# Nanobody mutations against a LiaF-like domain protein

The target is a cell wall-active antibiotics response LiaF-like C-terminal domain-containing protein from a termite gut metagenome, possibly a single domain of it. The site consists of several strands and their neighbouring loops. All structures and binding effects here are computed; none are measured.

Target sequence: MVHSEVTFGAVKQIVVDPIFKGADIKTTFGSTLIDLRRTSLENPETYIDVESTFSSIELFVPNTWMVVSKANADFGGIDDKRFHSGFIEIDNSRKVIIRGKLVFSGLEIKN

Starting nanobody (VHH): QVQLQESGGGLVQAGGSLRLSCAASGSVSGILSTDWDRQAPGKQRELVATIYKDGSTEYADSVKGRFTISRDNAKNTVYLQMNSLKPEDTAVYYCNALHQITLGFNRVYWGQGTQVTVSS

Structure prediction before any mutation:
């Protein structure tokens, strides 16, 4: 389980665990970068809980992962900027679900 | 962008019926499924019913046989017909829609909620 909390600063975490079990991200007047490209999913649903205020979050996520946003956003949002060619197969059996609140904050999903 | 508007809530006596409506507007062609959830005071939000794009449905055990979810594609509206209502059905009912944004990324859009109160 990844825990990240920053206020007035920047955090970068590269997740190397064999299995990603989820994340709890709290960012206030700052930035957070989480790199998930070296881990994998085991469970049908894996949660990323976000509380972000006047902040930016970058998630590096394999482009074979299905991502579902259930987060609420006020003056901001979640944008998926991953490159998907016509040959990429999405594994719909295992998804990452983003929950929480973004207020004056952006979250970008990249690969 | 999808906007959802619930309506049809109100006060009803036990044993009565209500029909909730969830009208969708915006980019509705990308909706994969629509759920009704409910939340009673002091309780966690729970899933009540789901209708998928292919028309298949799922229900929570507590409402099977009493509630029916349906869809009118011409009006982009999902309904929850609630029959044989009980005081324990009292809650704020929320609709939400799962929408495909791009390959590999879906988003859930939420309604504001409508109050259902069932008196004994």
């Amino acid at each position: 389980m990844v825990h990240s909390e920053v206020t007035f600063g920047a955090v970068k975490q590269i997740v190397v665990d064999p299995i990603f079990k989820g994340a709890d991200i709290k960012t206030t007047f700052g930035s957070t970068l989480i790199d998930l490209r070296r881990t994998s999913l085991e469970n049908p649903e894996t949660y990323i809980d976000v509380e972000s205020t006047f902040s930016s979050i970058e998630l590096f996520v394999p482009n074979t992962w299905m991502v579902v946003s259930k987060a609420n956003a006020d003056f901001g949002g979640i944008d998926d900027k991953r490159f998907h060619s016509g040959f990429i197969e999405i594994d719909n059996s295992r998804k990452v679900i983003i929950r929480g609140k973004l207020v004056f904050s952006g979250l970008e999903i990249k690969n | 962008q999808v906007q959802l508007q619930e309506s049809g809530g109100g006060l009803v006596q036990a044993g009565g019926s209500l029909r909730l409506s969830c009208a969708a507007s915006g980019s509705v062609s990308g909706i994969l499924s629509t759920d009704w959830d409910r939340q009673a005071p002091g309780k966690q939000r729970e899933l009540v019913a789901t209708i998928y794009k292919d028309g298949s449905t799922e229900y929570a055990d507590s409402v099977k046989g009493r509630f029916t979810i349906s869809r009118d594609n011409a009006k982009n509206t999902v309904y929850l017909q609630m029959n044989s209502l009980k005081p324990e059905d009292t809650a704020v009912y929320y609709c939400n829609a799962l929408h495909q944004i791009t390959l590999g990324f879906n988003r859930v859009y939420w309604g504001q909620g409508t109050q259902v109160t069932v008196s004994s």

Numbering is sequential along each chain and follows no antibody scheme. The starting nanobody meets the target through CDR3, where G104, N106 and V108 form backbone hydrogen bonds with the target strand at V67 and S69. Each round is compared with the baseline, the best design so far.

## Round 1: L103P+R107Q

The predicted consequence of L103P+R107Q is stronger binding, and both mutations enter the baseline. P103 keeps leucine's contact with target H84 but loses I90. Q107 trades arginine's hydrogen bond to the target I78 backbone for bonds to the backbone and side chain of S69. Binder T102 also gains a hydrogen bond to target D80. Proline may stiffen the loop favorably, but the two contributions cannot be separated.

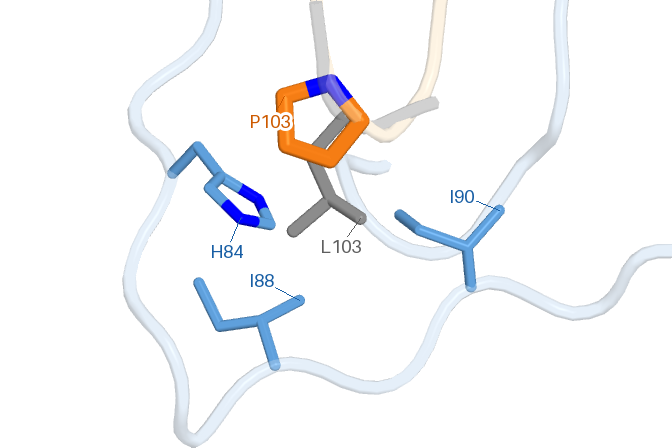
L103P near target H84, I88 and I90, with the old side chain gray, the new one orange and target residues blue. Each close-up shows one of several predicted models, with close polar atoms joined by dashes; the description keeps to bonds found in a majority of the models.

## Round 2: G104L+F105L

Carrying G104L+F105L, the modelled complex appears far less stable than the baseline. L104 keeps glycine's backbone bonds to target V67 and R82 and adds packing against N63, R82, H84 and I90. Binder F105 rests against target V67, S69, I78, D80 and I109, whereas L105 reaches only V67 and D80. The lost ring, the lost glycine or both could be responsible. Neither mutation is kept.

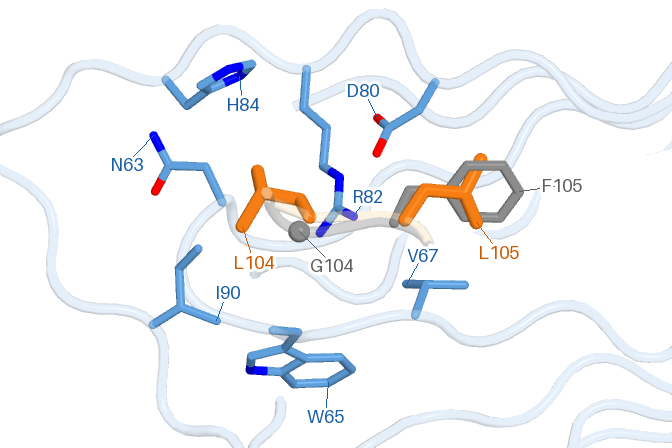
G104L+F105L with target V67, D80, R82, H84 and I90.

## Round 3: N106S

The N106S form is predicted to perform on a par with the baseline and is not adopted. Serine makes the same backbone bonds to target V67 and S69, and binder Q107 gains one to the target A71 backbone. The asparagine side chain seems to contribute little.

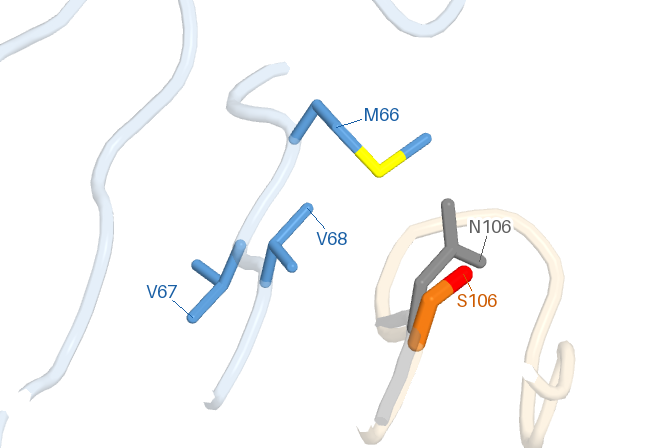
N106S beside target M66, V67 and V68.

## Round 4: F105Q+V108A

Computed binding of the F105Q+V108A variant is far worse than the baseline's. A polar amide replaces the ring, and alanine shortens a side chain that lay against target K70. The variant cannot be placed reliably, so lost packing is only an inference from the old contacts.

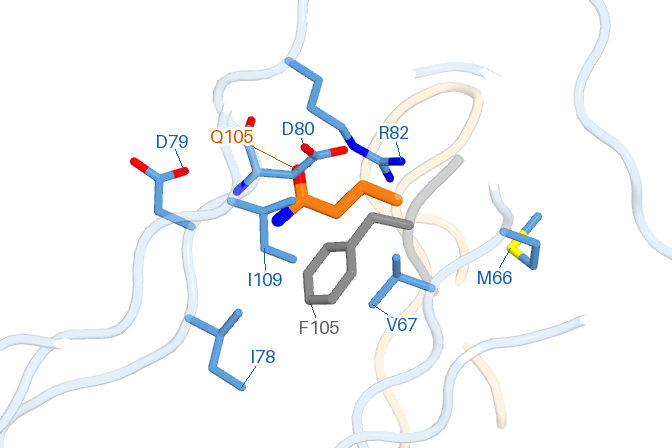
F105Q overlaid on the earlier design's pose, near target V67, I78, D80 and I109.

## Round 5: F105S

The expected consequence of F105S is greatly weakened binding. Again no dependable pose emerges, but this time the loss belongs to position 105 alone. Serine is probably too small and polar to cover target V67, I78 and I109.

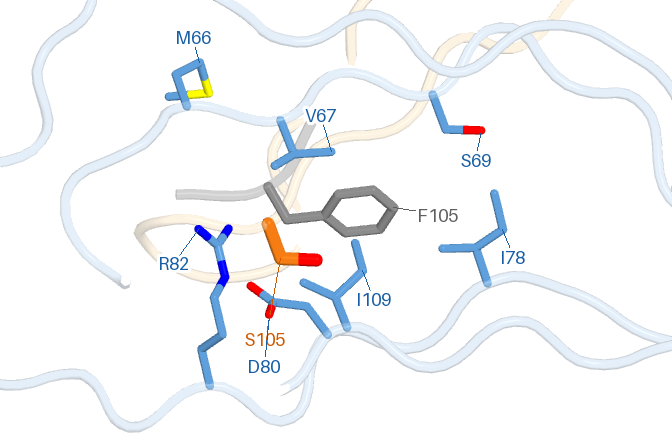
F105S superimposed on the earlier design's pose, with target V67, S69, I78 and I109.

## Round 6: V28T+N106R

With V28T+N106R, the modelled complex appears more stable than the baseline, and both mutations carry forward. R106 retains the backbone pairing, lies along target M66 and V68, and hydrogen-bonds to N92. Arginine's long stem suits those nonpolar residues, although its charge ends up near the similarly positive target K95. Position 28, in CDR1, has no persistent target contact before or after, so N106R is the likelier contributor, though it is not tested alone.

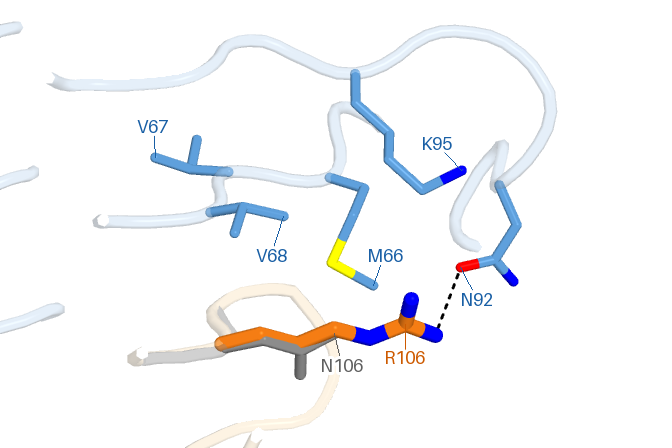
N106R with target M66, V68, N92 and K95.

## Round 7: T102A+R106H

The T102A+R106H form is predicted to perform worse than the baseline. A102 still touches target H84, but loses threonine's hydrogen bonds to D80 and H84 and its packing against D80. H106 covers target M66 and V68 without bonding to N92. Either loss could explain the decline.

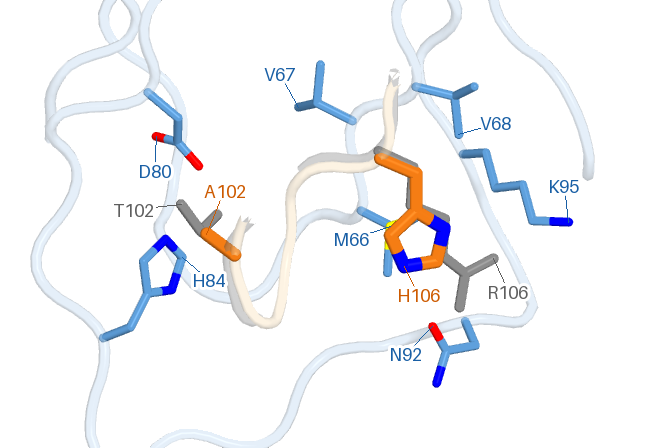
T102A+R106H with target M66, V68, D80, H84 and N92.

## Round 8: D54S

Computed binding of the D54S variant is equivalent to the baseline's. Neither residue at this CDR2 position makes lasting contact with the target, which fits the result. D54 stays.

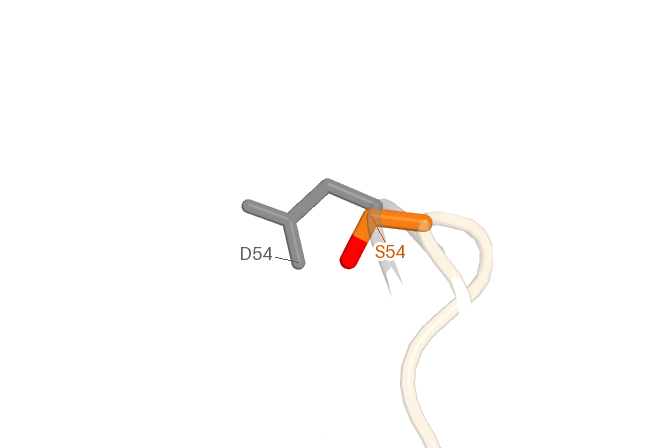
D54S, with no target residue near enough to draw.

## Round 9: F105M

F105M is predicted to weaken binding. Methionine holds on to target V67, I78 and D80 but gives up S69 and I109. The penalty is milder than with serine, suggesting that a flexible hydrophobic chain partly substitutes for the ring.

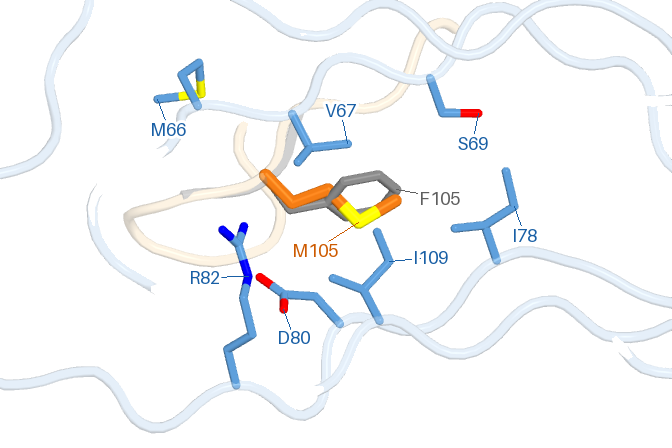
F105M among target V67, S69, I78, D80 and I109.

## Round 10: Q100R

Carrying Q100R, the modelled complex appears as stable as the baseline. In CDR3, Q100 only grazes target M66, and R100 finds no consistent partner. Binder R106 no longer sits close to the positive charge of target K95, with no evident net benefit. Q100 is retained.

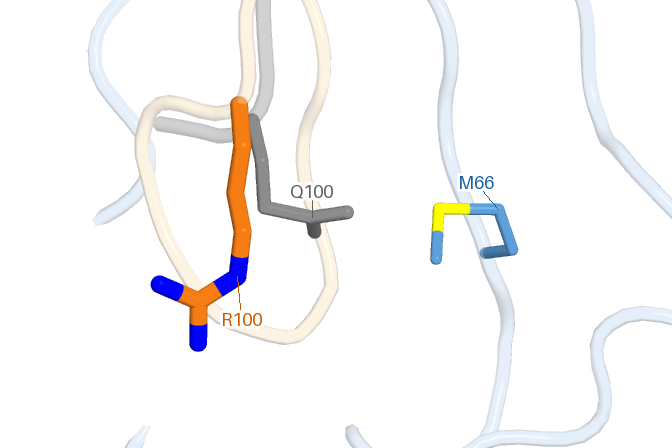
Q100R near target M66.

## Round 11: P103A+R106Y

The P103A+R106Y form is expected to perform worse than the baseline. Y106 keeps the packing against target M66 and V68 but lacks the N92 bond. A103 leaves target H84 and just brushes I90, while binder T102 loses its bonds to target D80 and H84. A new bond from binder W110 to the target K70 backbone apparently does not compensate.

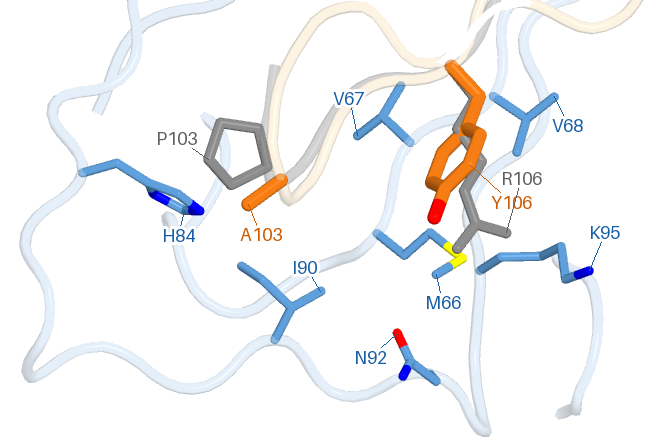
P103A+R106Y with target M66, V68, H84, I90 and N92.

## Round 12: F105M+V108Q

Set against the baseline, F105M+V108Q has far worse computed binding. Its pose is too uncertain to assign contacts. Since F105M alone costs less, V108Q probably adds to the damage, perhaps by removing a strand-favoring valine that rests against target K70.

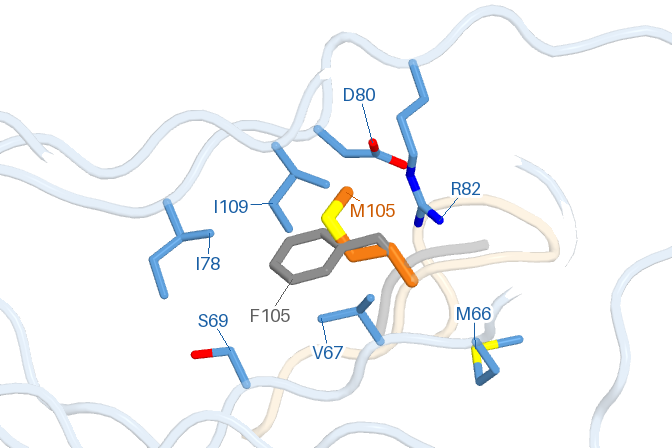
F105M laid onto the earlier design's pose, near target V67, I78, D80 and I109.

## Round 13: F105S

On the current baseline, the predicted consequence of F105S is much weaker binding. As in round 5, no trustworthy pose results. The contacts added by binder R106 evidently cannot replace those of the ring.

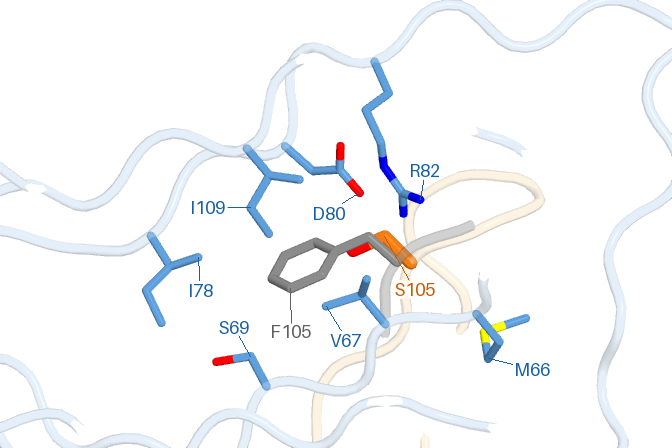
F105S with target V67, S69, I78, D80 and I109.

## Round 14: T102N+R106V

With T102N+R106V, the modelled complex appears less stable than the baseline. N102 preserves the hydrogen bonds to target D80 and H84 but no longer packs against D80. V106 keeps the backbone pairing and target V68, losing M66 and N92, while binder W110 gains contact with target K70. Valine's shorter reach is a plausible cause, though T102N may share in it.

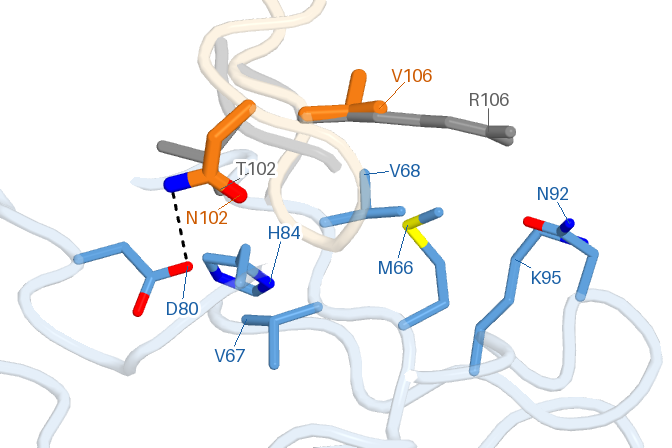
T102N+R106V with target M66, V68, D80, H84 and N92.

## Round 15: L98I+G104T

The L98I+G104T form is predicted to perform far worse than the baseline. I98 loses leucine's faint contact with target V68. T104 keeps the backbone bonds, adds hydrogen bonds to target R82 and H84, and touches I90, while binder T102 stops packing against target D80. These contacts do not explain so large a drop. As in round 2, the loop may need a backbone shape that glycine adopts most easily.

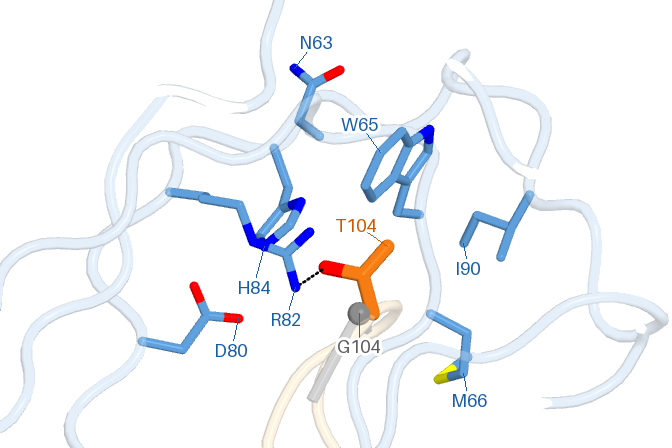
G104T near target D80, R82, H84 and I90.

## Round 16: H99K

Computed binding of the H99K variant is better, and it becomes the baseline. Neither histidine nor lysine at this CDR3 position engages the target consistently, so the contacts leave the gain unexplained.

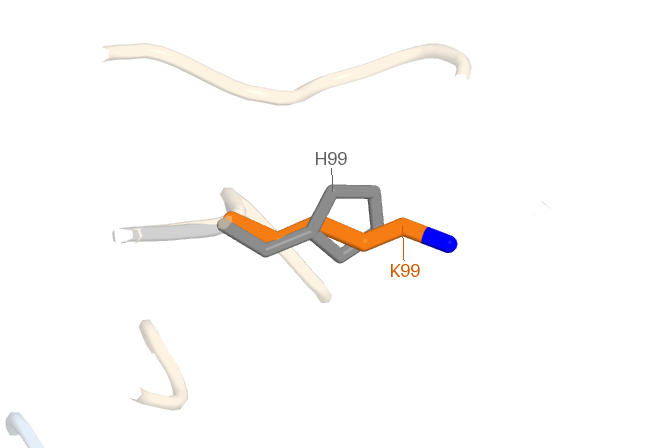
H99K, with no target residue close enough to show.

## Round 17: P103G

P103G is predicted to weaken binding greatly. The pose shifts, proline's packing against target H84 gives way to glancing contact with H84 and I90, and binder T102 loses its bond to target H84. Together with round 11, this suggests that proline helps hold its neighbour in position.

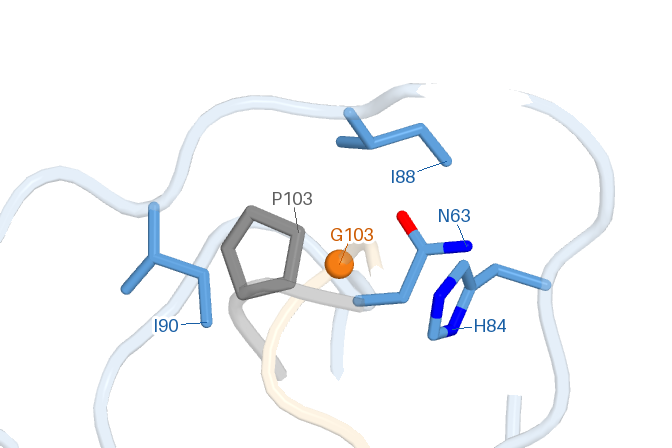
P103G with the old binder laid onto the new pose, near target N63, H84, I88 and I90.

## L103P+R107Q+V28T+N106R+H99K

The best design carries these mutations from rounds 1, 6 and 16. Its predicted binding is far better than the starting nanobody's, with moderate confidence in the modelled interface.

Final sequence: QVQLQESGGGLVQAGGSLRLSCAASGSTSGILSTDWDRQAPGKQRELVATIYKDGSTEYADSVKGRFTISRDNAKNTVYLQMNSLKPEDTAVYYCNALKQITPGFRQVYWGQGTQVTVSS

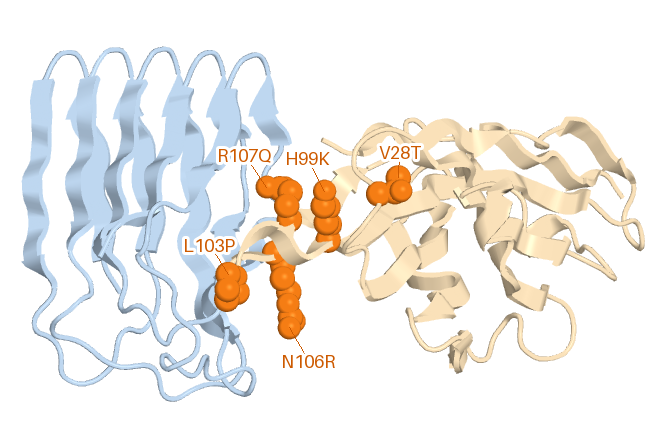
The final complex, with the target pale blue, the binder pale orange and side chains that differ from the start as orange spheres.

## What the target wants from a binder

The predictions favor a CDR3 that pairs its backbone at 104, 106 and 108 with target V67 and S69. The clearest side-chain preference is phenylalanine at binder 105, covering the patch around target V67, I78 and I109. Proline at 103, against target H84, is strongly preferred to glycine.

Paired mutations give less certain support to the other binder positions. They favor threonine at 102, bonding to target D80 and H84, and glycine at 104. Arginine at 106 spans target M66 and V68 to reach N92, glutamine at 107 bonds to target S69, and valine at 108 lies against target K70. Separately, lysine at 99 helps as a single mutation, without a clear contact.

The predictions argue against small or polar residues at 105, added flexibility at 103 and, more tentatively, any side chain at 104, even one that makes extra contacts.